User: The target is a cupin type-2 domain-containing protein: MFGNVKNEAGLLFNKGNFKLVKKILKKDEEIAKHNHEDEEIIFTVLKGKMEMFLNETEKHVLVPGDILHFDGINFINGSALEDSEVSVTLIKK

The starting nanobody, numbered sequentially along its chain, is: EVQLVESGGGVVQPGRSLRLSCAASGFTFSAHGMHWVRQAPGKGLEWIGNIHSSGSTKYNPSLKSLVTISRDDSTNTLYLQMNSLRAEDTAIYYCARGGIYFDDDDNKEKYFSWGKGTLVTVSS

The predicted pose of the binder on its target:
């Protein structure tokens, strides 16, 4: 097969140059403060509403269809303002 | 450096109330949810509840009528009010900061910062 379709939560793709993770969060569940120094991050909201902070200060309230990119040297944290589903792609620099 | 320091523990009689505090430093307290967790002698960890950065709270259903969690972002302090204490509430009480990482396998919340704990003994 030339393509792979996945829709479950968890680590969906893990290749040499990128990982893709789908997360399902209940309202008020949190993304712990962390970073990924060697990666570029693409964060996509699929359902719900997410409140995300870069370096604990730059706030983004994200709705379905919003895509947040950041250099992984920066710290991310946040929480689900509603039941949410997100996709996170981690791309090796 | 992240530091969480619990206080307010001690020996109390059954039926009494006690308020625990957790002083936080080394991070932007107002940007994070916080948890209370306890460990009774010879038992595993028991989640008590949490408070979101907005002030919204959730509790372990078995403890919901006995506890109230609050926060004061101006003093970086987390509180646990416990009422009608019973002998089975004897435990070390911890405040914690946690969540999930993007690349964790199991999507379960984990606690990454912990205090030293404060001992509460409920005894006659």
């Amino acid at each position: 097969m030339f393509g792979n379709v996945k829709n479950e939560a968890g680590l969906l793709f893990n290749k040499g140059n990128f990982k893709l993770v789908k997360k399902i969060l209940k309202k008020d569940e949190e993304i712990a403060k962390h970073n990924h120094e060697d990666e570029e991050i693409i964060f996509t909201v699929l359902k719900g509403k997410m409140e995300m902070f870069l370096n604990e200060t730059e706030k983004h309230v994200l709705v379905p269809g919003d895509i947040l990119h950041f250099d992984g040297i920066n710290f991310i944290n946040g929480s689900a303002l509603e039941d949410s589903e997100v996709s996170v792609t981690l791309i090796k620099k | 450096e992240v530091q969480l320091v619990e206080s307010g523990g001690g020996v109390v009689q059954p039926g009494r109330s006690l308020r625990l505090s957790c002083a936080a430093s080394g991070f932007t307290f107002s940007a994070h949810g916080m948890h209370w967790v306890r460990q009774a002698p010879g038992k595993g960890l028991e989640w008590i509840g949490n408070i979101h950065s907005s002030g919204s709270t959730k509790y372990n259903p078995s403890l919901k009528s006995l506890v109230t969690i609050s926060r004061d972002d101006s003093t970086n302090t987390l509180y646990l009010q416990m009422n009608s204490l019973r002998a089975e509430d004897t435990a070390i009480y911890y405040c914690a900061r946690g969540g999930i990482y993007f690349d964790d396998d199991d999507n379960k919340e984990k606690y990454f910062s912990w205090g030293k704990g404060t001992l509460v003994t409920v005894s006659s």

Every effect on binding described here comes from a computed interface score and modelled structures, not from measurement.

The first round makes the binder replacements A31->Q in CDR1 and I100->V in CDR3. What happens?

Expert: The pair ranks far better and becomes the template, the design that further replacements build on. Binder A31 hydrogen-bonds to target N77 through its backbone; Q31 also bonds to N77, rests against target F53 and E56, and bonds to the E56 backbone. The shorter V100 loses target L25 but keeps I31 and the backbone pairing with E30 and A32. Binder S53 and S54 gain hydrogen bonds to target E30 and D28, while binder H52 loses one to target S79. Neither replacement can be credited alone.

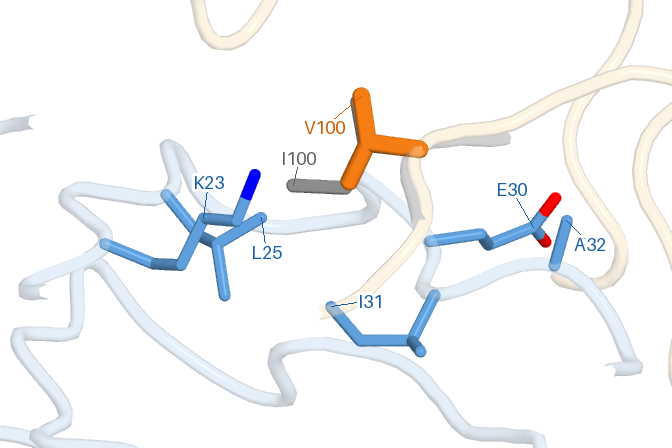
I100->V near target L25, E30, I31 and A32, with the old side chain gray, the new one orange and target residues blue. These views use one predicted model apiece and draw its polar contacts as dashes; the text goes by what most predictions agree on, which may be fewer bonds.

User: What about V100->N with Y101->T in CDR3?

Expert: They rank far worse, so the template stays. Binder V100 lies against target I31, and the Y101 ring against target A32 and H34. The variant cannot be placed reliably, so its contacts are unknown. Trading both nonpolar surfaces for small polar groups plausibly undermines the loop's fit.

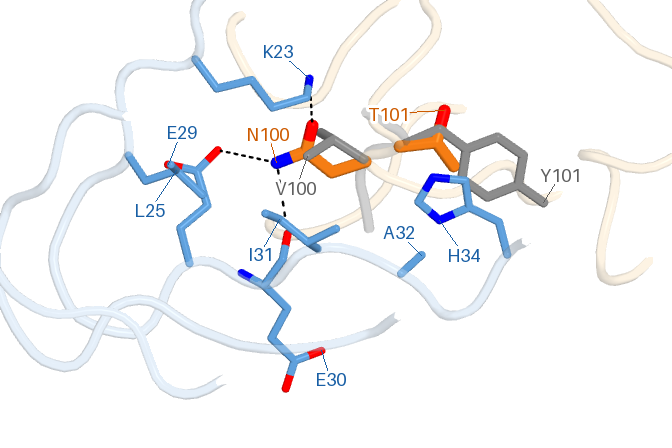
V100->N and Y101->T near target K23, I31, A32 and H34.

User: And V100->I with Y101->R?

Expert: This round comes out ahead in the prediction, and both replacements enter the template. With its extra carbon, I100 reaches target E29 as well as I31. R101 gives up tyrosine's contact with target A32 but still lies against H34 and keeps the backbone hydrogen bond to K23, so an aromatic ring seems unnecessary here.

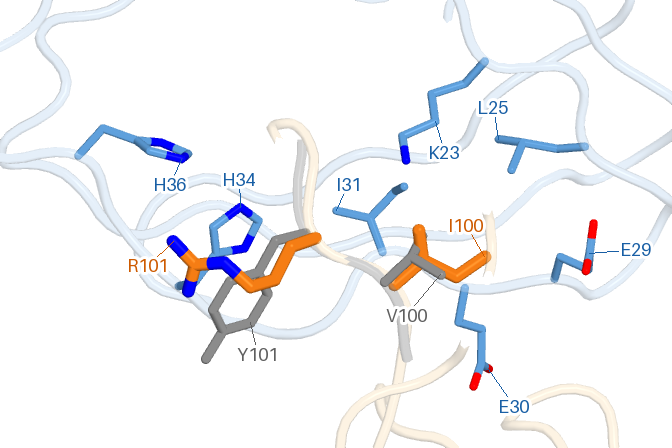
V100->I and Y101->R beside target K23, E29, I31 and H34.

User: How does Q31->S fare alongside H52->A in CDR2?

Expert: The calculation disfavors them, and neither is kept. S31 retains target F53 and a bond to N77 but loses E56. A52 only grazes target D28, where histidine covers both D28 and E30. Binder S53 and S54 also lose their bonds to those acids, and new contacts elsewhere apparently do not compensate.

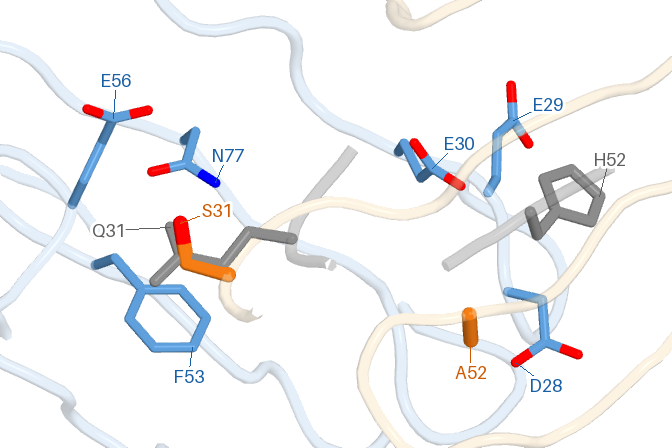
Q31->S and H52->A with target D28, E30, F53, E56 and N77.

User: What do H32->N in CDR1 and D105->V in CDR3 do?

Expert: They are predicted to weaken binding and are dropped. Binder H32 sits against target K33 and N77 and hydrogen-bonds to E56, whereas the smaller asparagine makes only glancing contacts. Position 105 touches target L11 either way, though binder D103 loses target H36 and L90. The missing histidine ring is a likely cost, but it is not isolated.

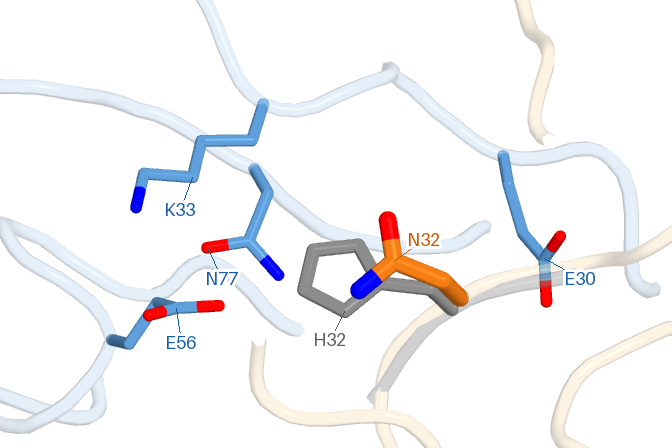
H32->N among target K33, E56 and N77.

User: Suppose CDR2 takes H52->G and S56->D.

Expert: That design is inferior by the score, leaving the template unchanged. Glycine removes the ring that rests on target D28 and E30. Binder S56 hydrogen-bonds to D28, while D56 puts a negative charge beside that carboxylate, probably causing repulsion. Binder D103 also loses its contacts with target K19, H36 and L90.

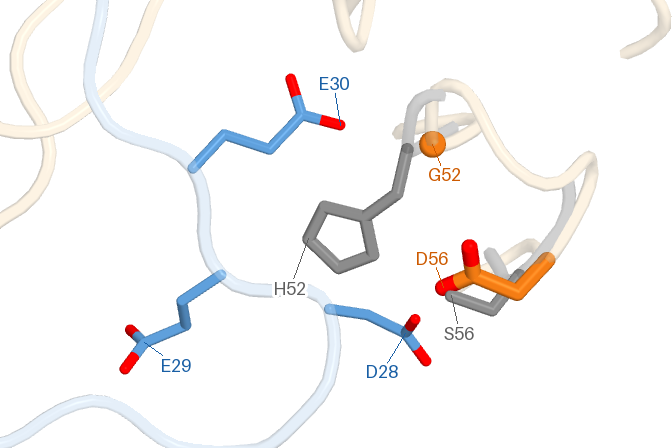
H52->G and S56->D facing target D28, E29 and E30.

User: What about F112->V alone, in CDR3?

Expert: It ranks worse, so F112 stays. Both side chains touch target A32, and the local contacts do not explain the difference. Binder D103 again loses target K19, H36 and L90, which suggests that the larger ring may help position the loop.

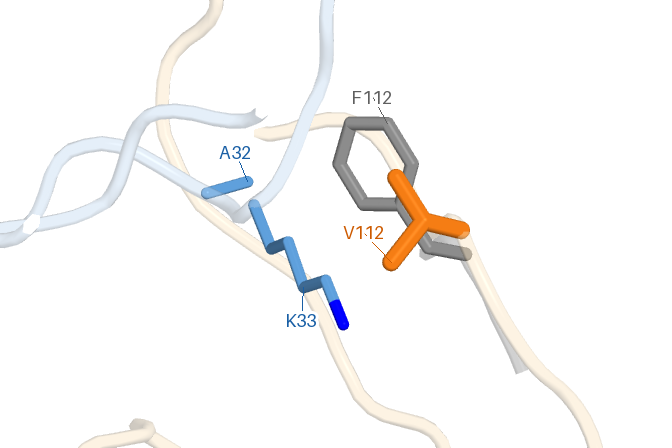
F112->V next to target A32 and K33.

User: How does the round with G99->W and D105->N go?

Expert: It falls far behind in the prediction and is discarded. In the template's CDR3, G99 brushes target E30 and A32, and D105 meets target L11. No dependable arrangement emerges for the variant. Tryptophan may be too bulky beside the backbone pairing of binder I100, but a contribution from N105 cannot be excluded.

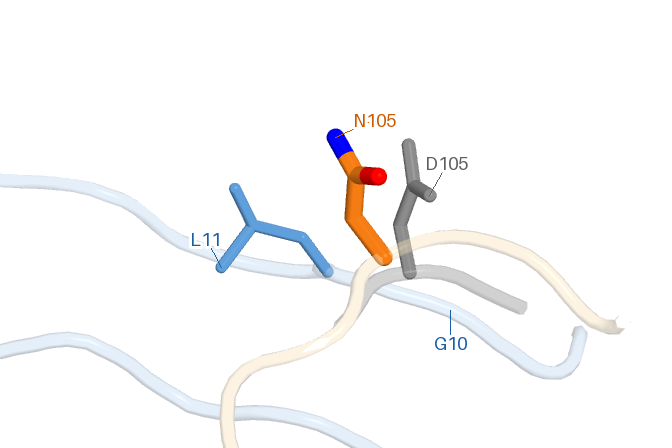
D105->N near target G10 and L11.

User: And H52->F together with F102->I in CDR3?

Expert: These are predicted to strengthen binding, and both join the template. F52 keeps a flat ring against target D28 and E30 and adds E29. Binder F102 fills a largely hydrophobic pocket; I102 retains target I31, H34, H36 and V88 and the backbone bond to H34, but loses I41, F43, M52 and I76 in this model. A branched aliphatic group evidently can serve there, although the gain could come from either replacement.

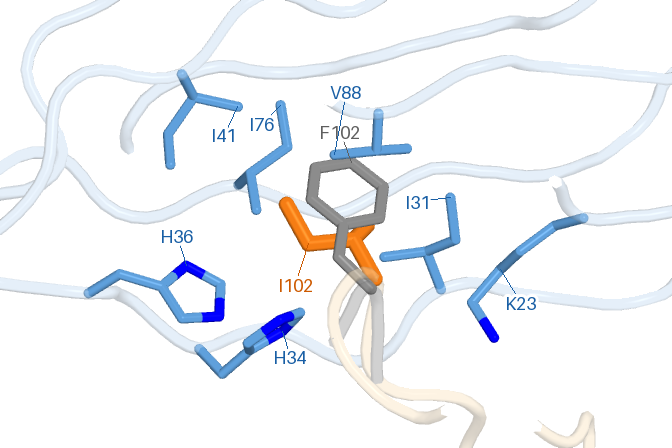
F102->I among target I31, H34, H36, I41, I76 and V88.

User: What if Q31->A restores the starting residue?

Expert: The calculation favors it, so the template now carries A31. Alanine still touches target F53 and E56 and bonds to N77 through its backbone, making glutamine's side-chain bonds look dispensable. Binder H32, H35 and S53 gain hydrogen bonds to target N77, E30 and E51, respectively, while binder G33 and S53 lose backbone bonds to E30. In this background, the smaller residue may let the neighboring loops settle better.

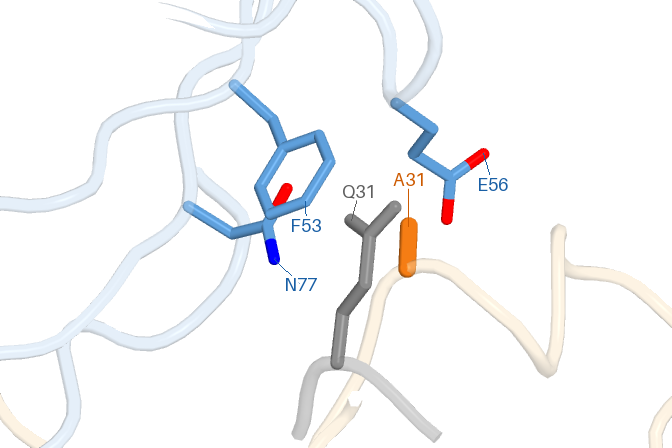
Q31->A beside target F53, E56 and N77.

User: How about N50->G in CDR2 with G98->S in CDR3?

Expert: The pair ranks worse and is not retained. Binder N50 has only a faint contact with target E30, which glycine loses. G98 skims target E30 and A32, and S98 only E30. The cost may be indirect, since binder H32, I100 and I102 lose contact with target K33, E29 and F43, respectively.

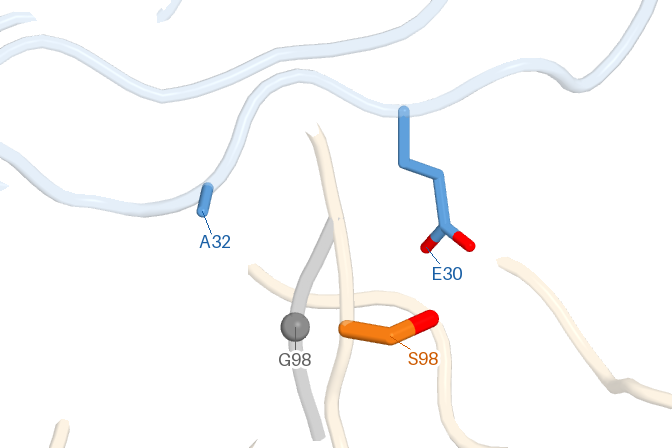
G98->S near target E30 and A32.

User: What comes of D104->E and D106->E in CDR3?

Expert: They come out behind in the prediction, and both aspartates stay. Each aspartate bonds to target K23 through its backbone. E104 preserves that bond, but E106 hardly reaches K23. Although the charge is unchanged and binder D103 gains a salt bridge to target K19, the longer side chains may suit this loop's shape less well.

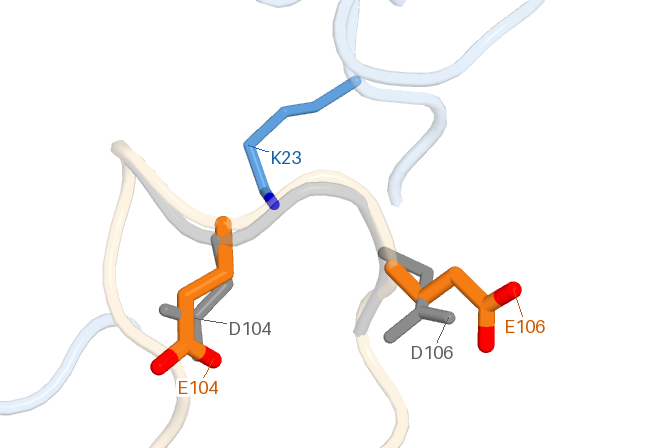
D104->E and D106->E around target K23.

User: And G98->K with I100->Y?

Expert: This round is strongly disfavored by the calculation, so the template holds. K98 loses glycine's light contacts and finds no stable partner. Y100 keeps isoleucine's contacts and adds target K23, L25 and a hydrogen bond to E29. Meanwhile, binder T28 and A31 stop resting against target E56, and A31 leaves F53. Local gains may come at the expense of CDR1's fit.

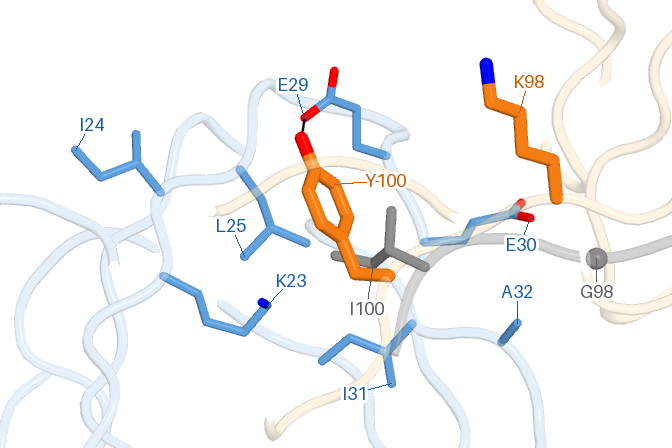
I100->Y and G98->K with target K23, L25, E29, E30 and I31.

User: What happens with I102->H and N107->I in CDR3?

Expert: They are far inferior by the score and are set aside. In the current template, I102 nestles among target I31, H34, H36, F43, I76 and V88, while N107 hydrogen-bonds to target K23 and the I24 backbone. The variant's placement is too uncertain to read. Histidine brings polarity to a greasy pocket, and isoleucine cannot make asparagine's side-chain bonds, so either could hurt.

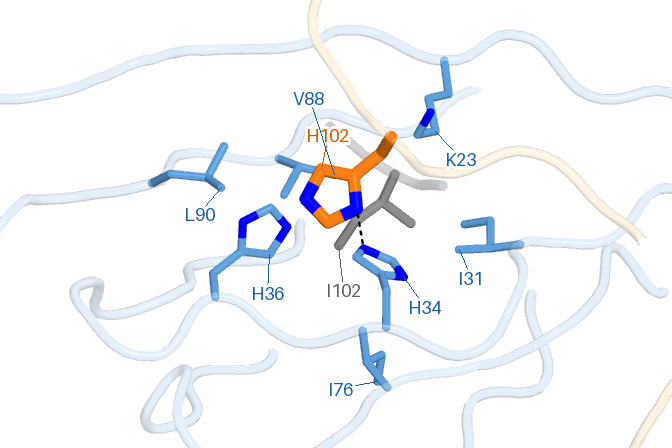
I102->H among target I31, H34, H36, I76 and V88.

User: How do G98->R and R101->K compare with the template?

Expert: They rank far worse, and neither carries forward. R98 merely grazes target E30, forming no salt bridge. K101 keeps target H34 but loses the backbone bond to K23. Binder H32 and S53 lose their bonds to target N77 and E51, and binder E109 approaches the like-charged target E29. A bulky residue at 98 may be displacing the loops.

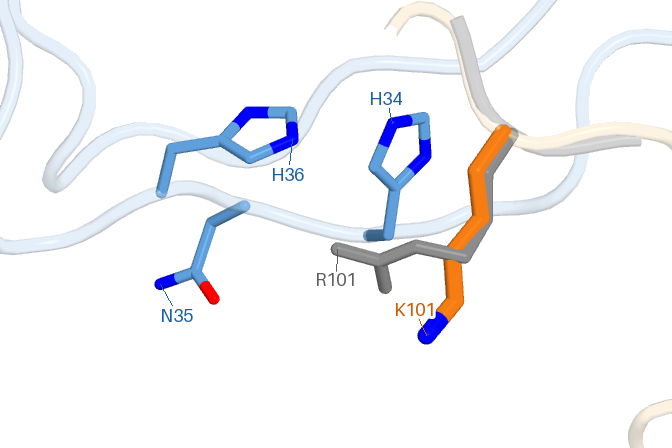
R101->K beside target H34, N35 and H36.

User: What about F52->A with I100->V?

Expert: Binding is predicted to weaken, so F52 and I100 remain. Alanine gives up the ring's contacts with target D28 and E30. Valine keeps the backbone pairing and target I31 but no longer reaches E29, and binder I102 loses target F43 and I76. Trimming both side chains probably loosens the fit.

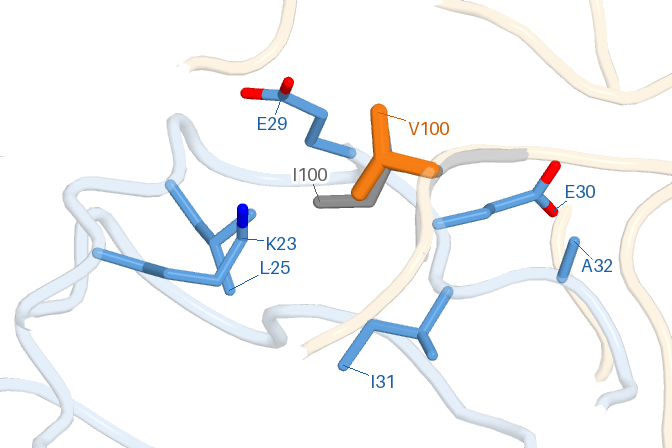
I100->V near target E29, E30, I31 and A32.

User: And G98->I with I102->T?

Expert: The pair comes out far behind in the prediction and is not adopted. I98 offers only a slight touch on target E30, which glycine already provides. T102 adds a hydrogen bond to target H34 but loses H36, F43 and I76. That bond may be poor compensation for an emptier pocket, though losing glycine's flexibility at 98 could also matter.

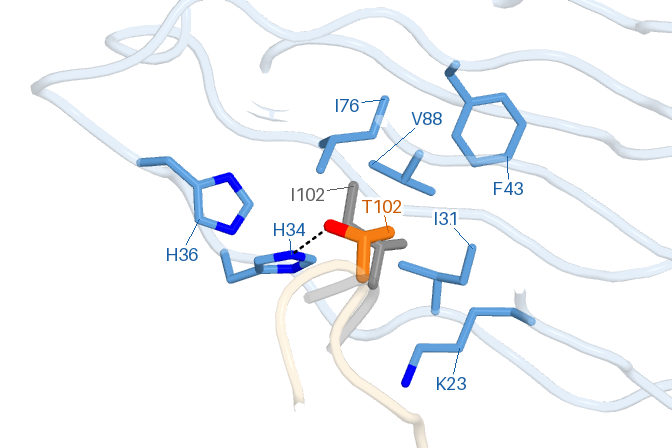
I102->T among target I31, H34, H36, F43, I76 and V88.

User: Which design is best overall, and what does this target want?

Expert: The template left after Q31->A is best, and it ranks far better than the start. Its net replacements are H52->F, Y101->R and F102->I, and its sequence is: EVQLVESGGGVVQPGRSLRLSCAASGFTFSAHGMHWVRQAPGKGLEWIGNIFSSGSTKYNPSLKSLVTISRDDSTNTLYLQMNSLRAEDTAIYYCARGGIRIDDDDNKEKYFSWGKGTLVTVSS

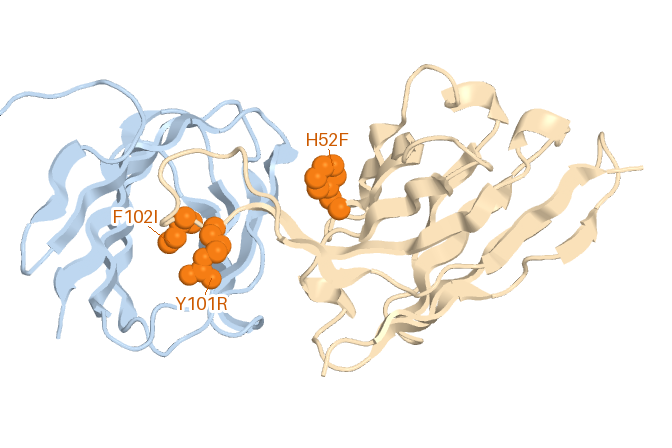
The whole final complex, with the target pale blue, the binder pale orange and side chains that differ from the start as orange spheres.

CDR3 carries much of this confidently modelled interface. The predictions favor a branched aliphatic residue at binder 100, whose backbone pairs with target E30 and A32, arginine at 101 against target H34, and a hydrophobic residue such as isoleucine at 102 in the pocket. They also favor keeping binder D104, D106 and N107 around target K23, and phenylalanine over valine at 112.

In the other loops, they favor a ring at binder 52 over target D28 and E30, histidine at 32 bonding to target E56 and N77, and, in the final background, a small alanine at 31.

The calculation disfavors designs that replace binder G98 or G99, put polar residues at 102, shrink 52, or place an acid at 56 beside target D28. These warnings come from paired replacements, so each position's share remains an inference.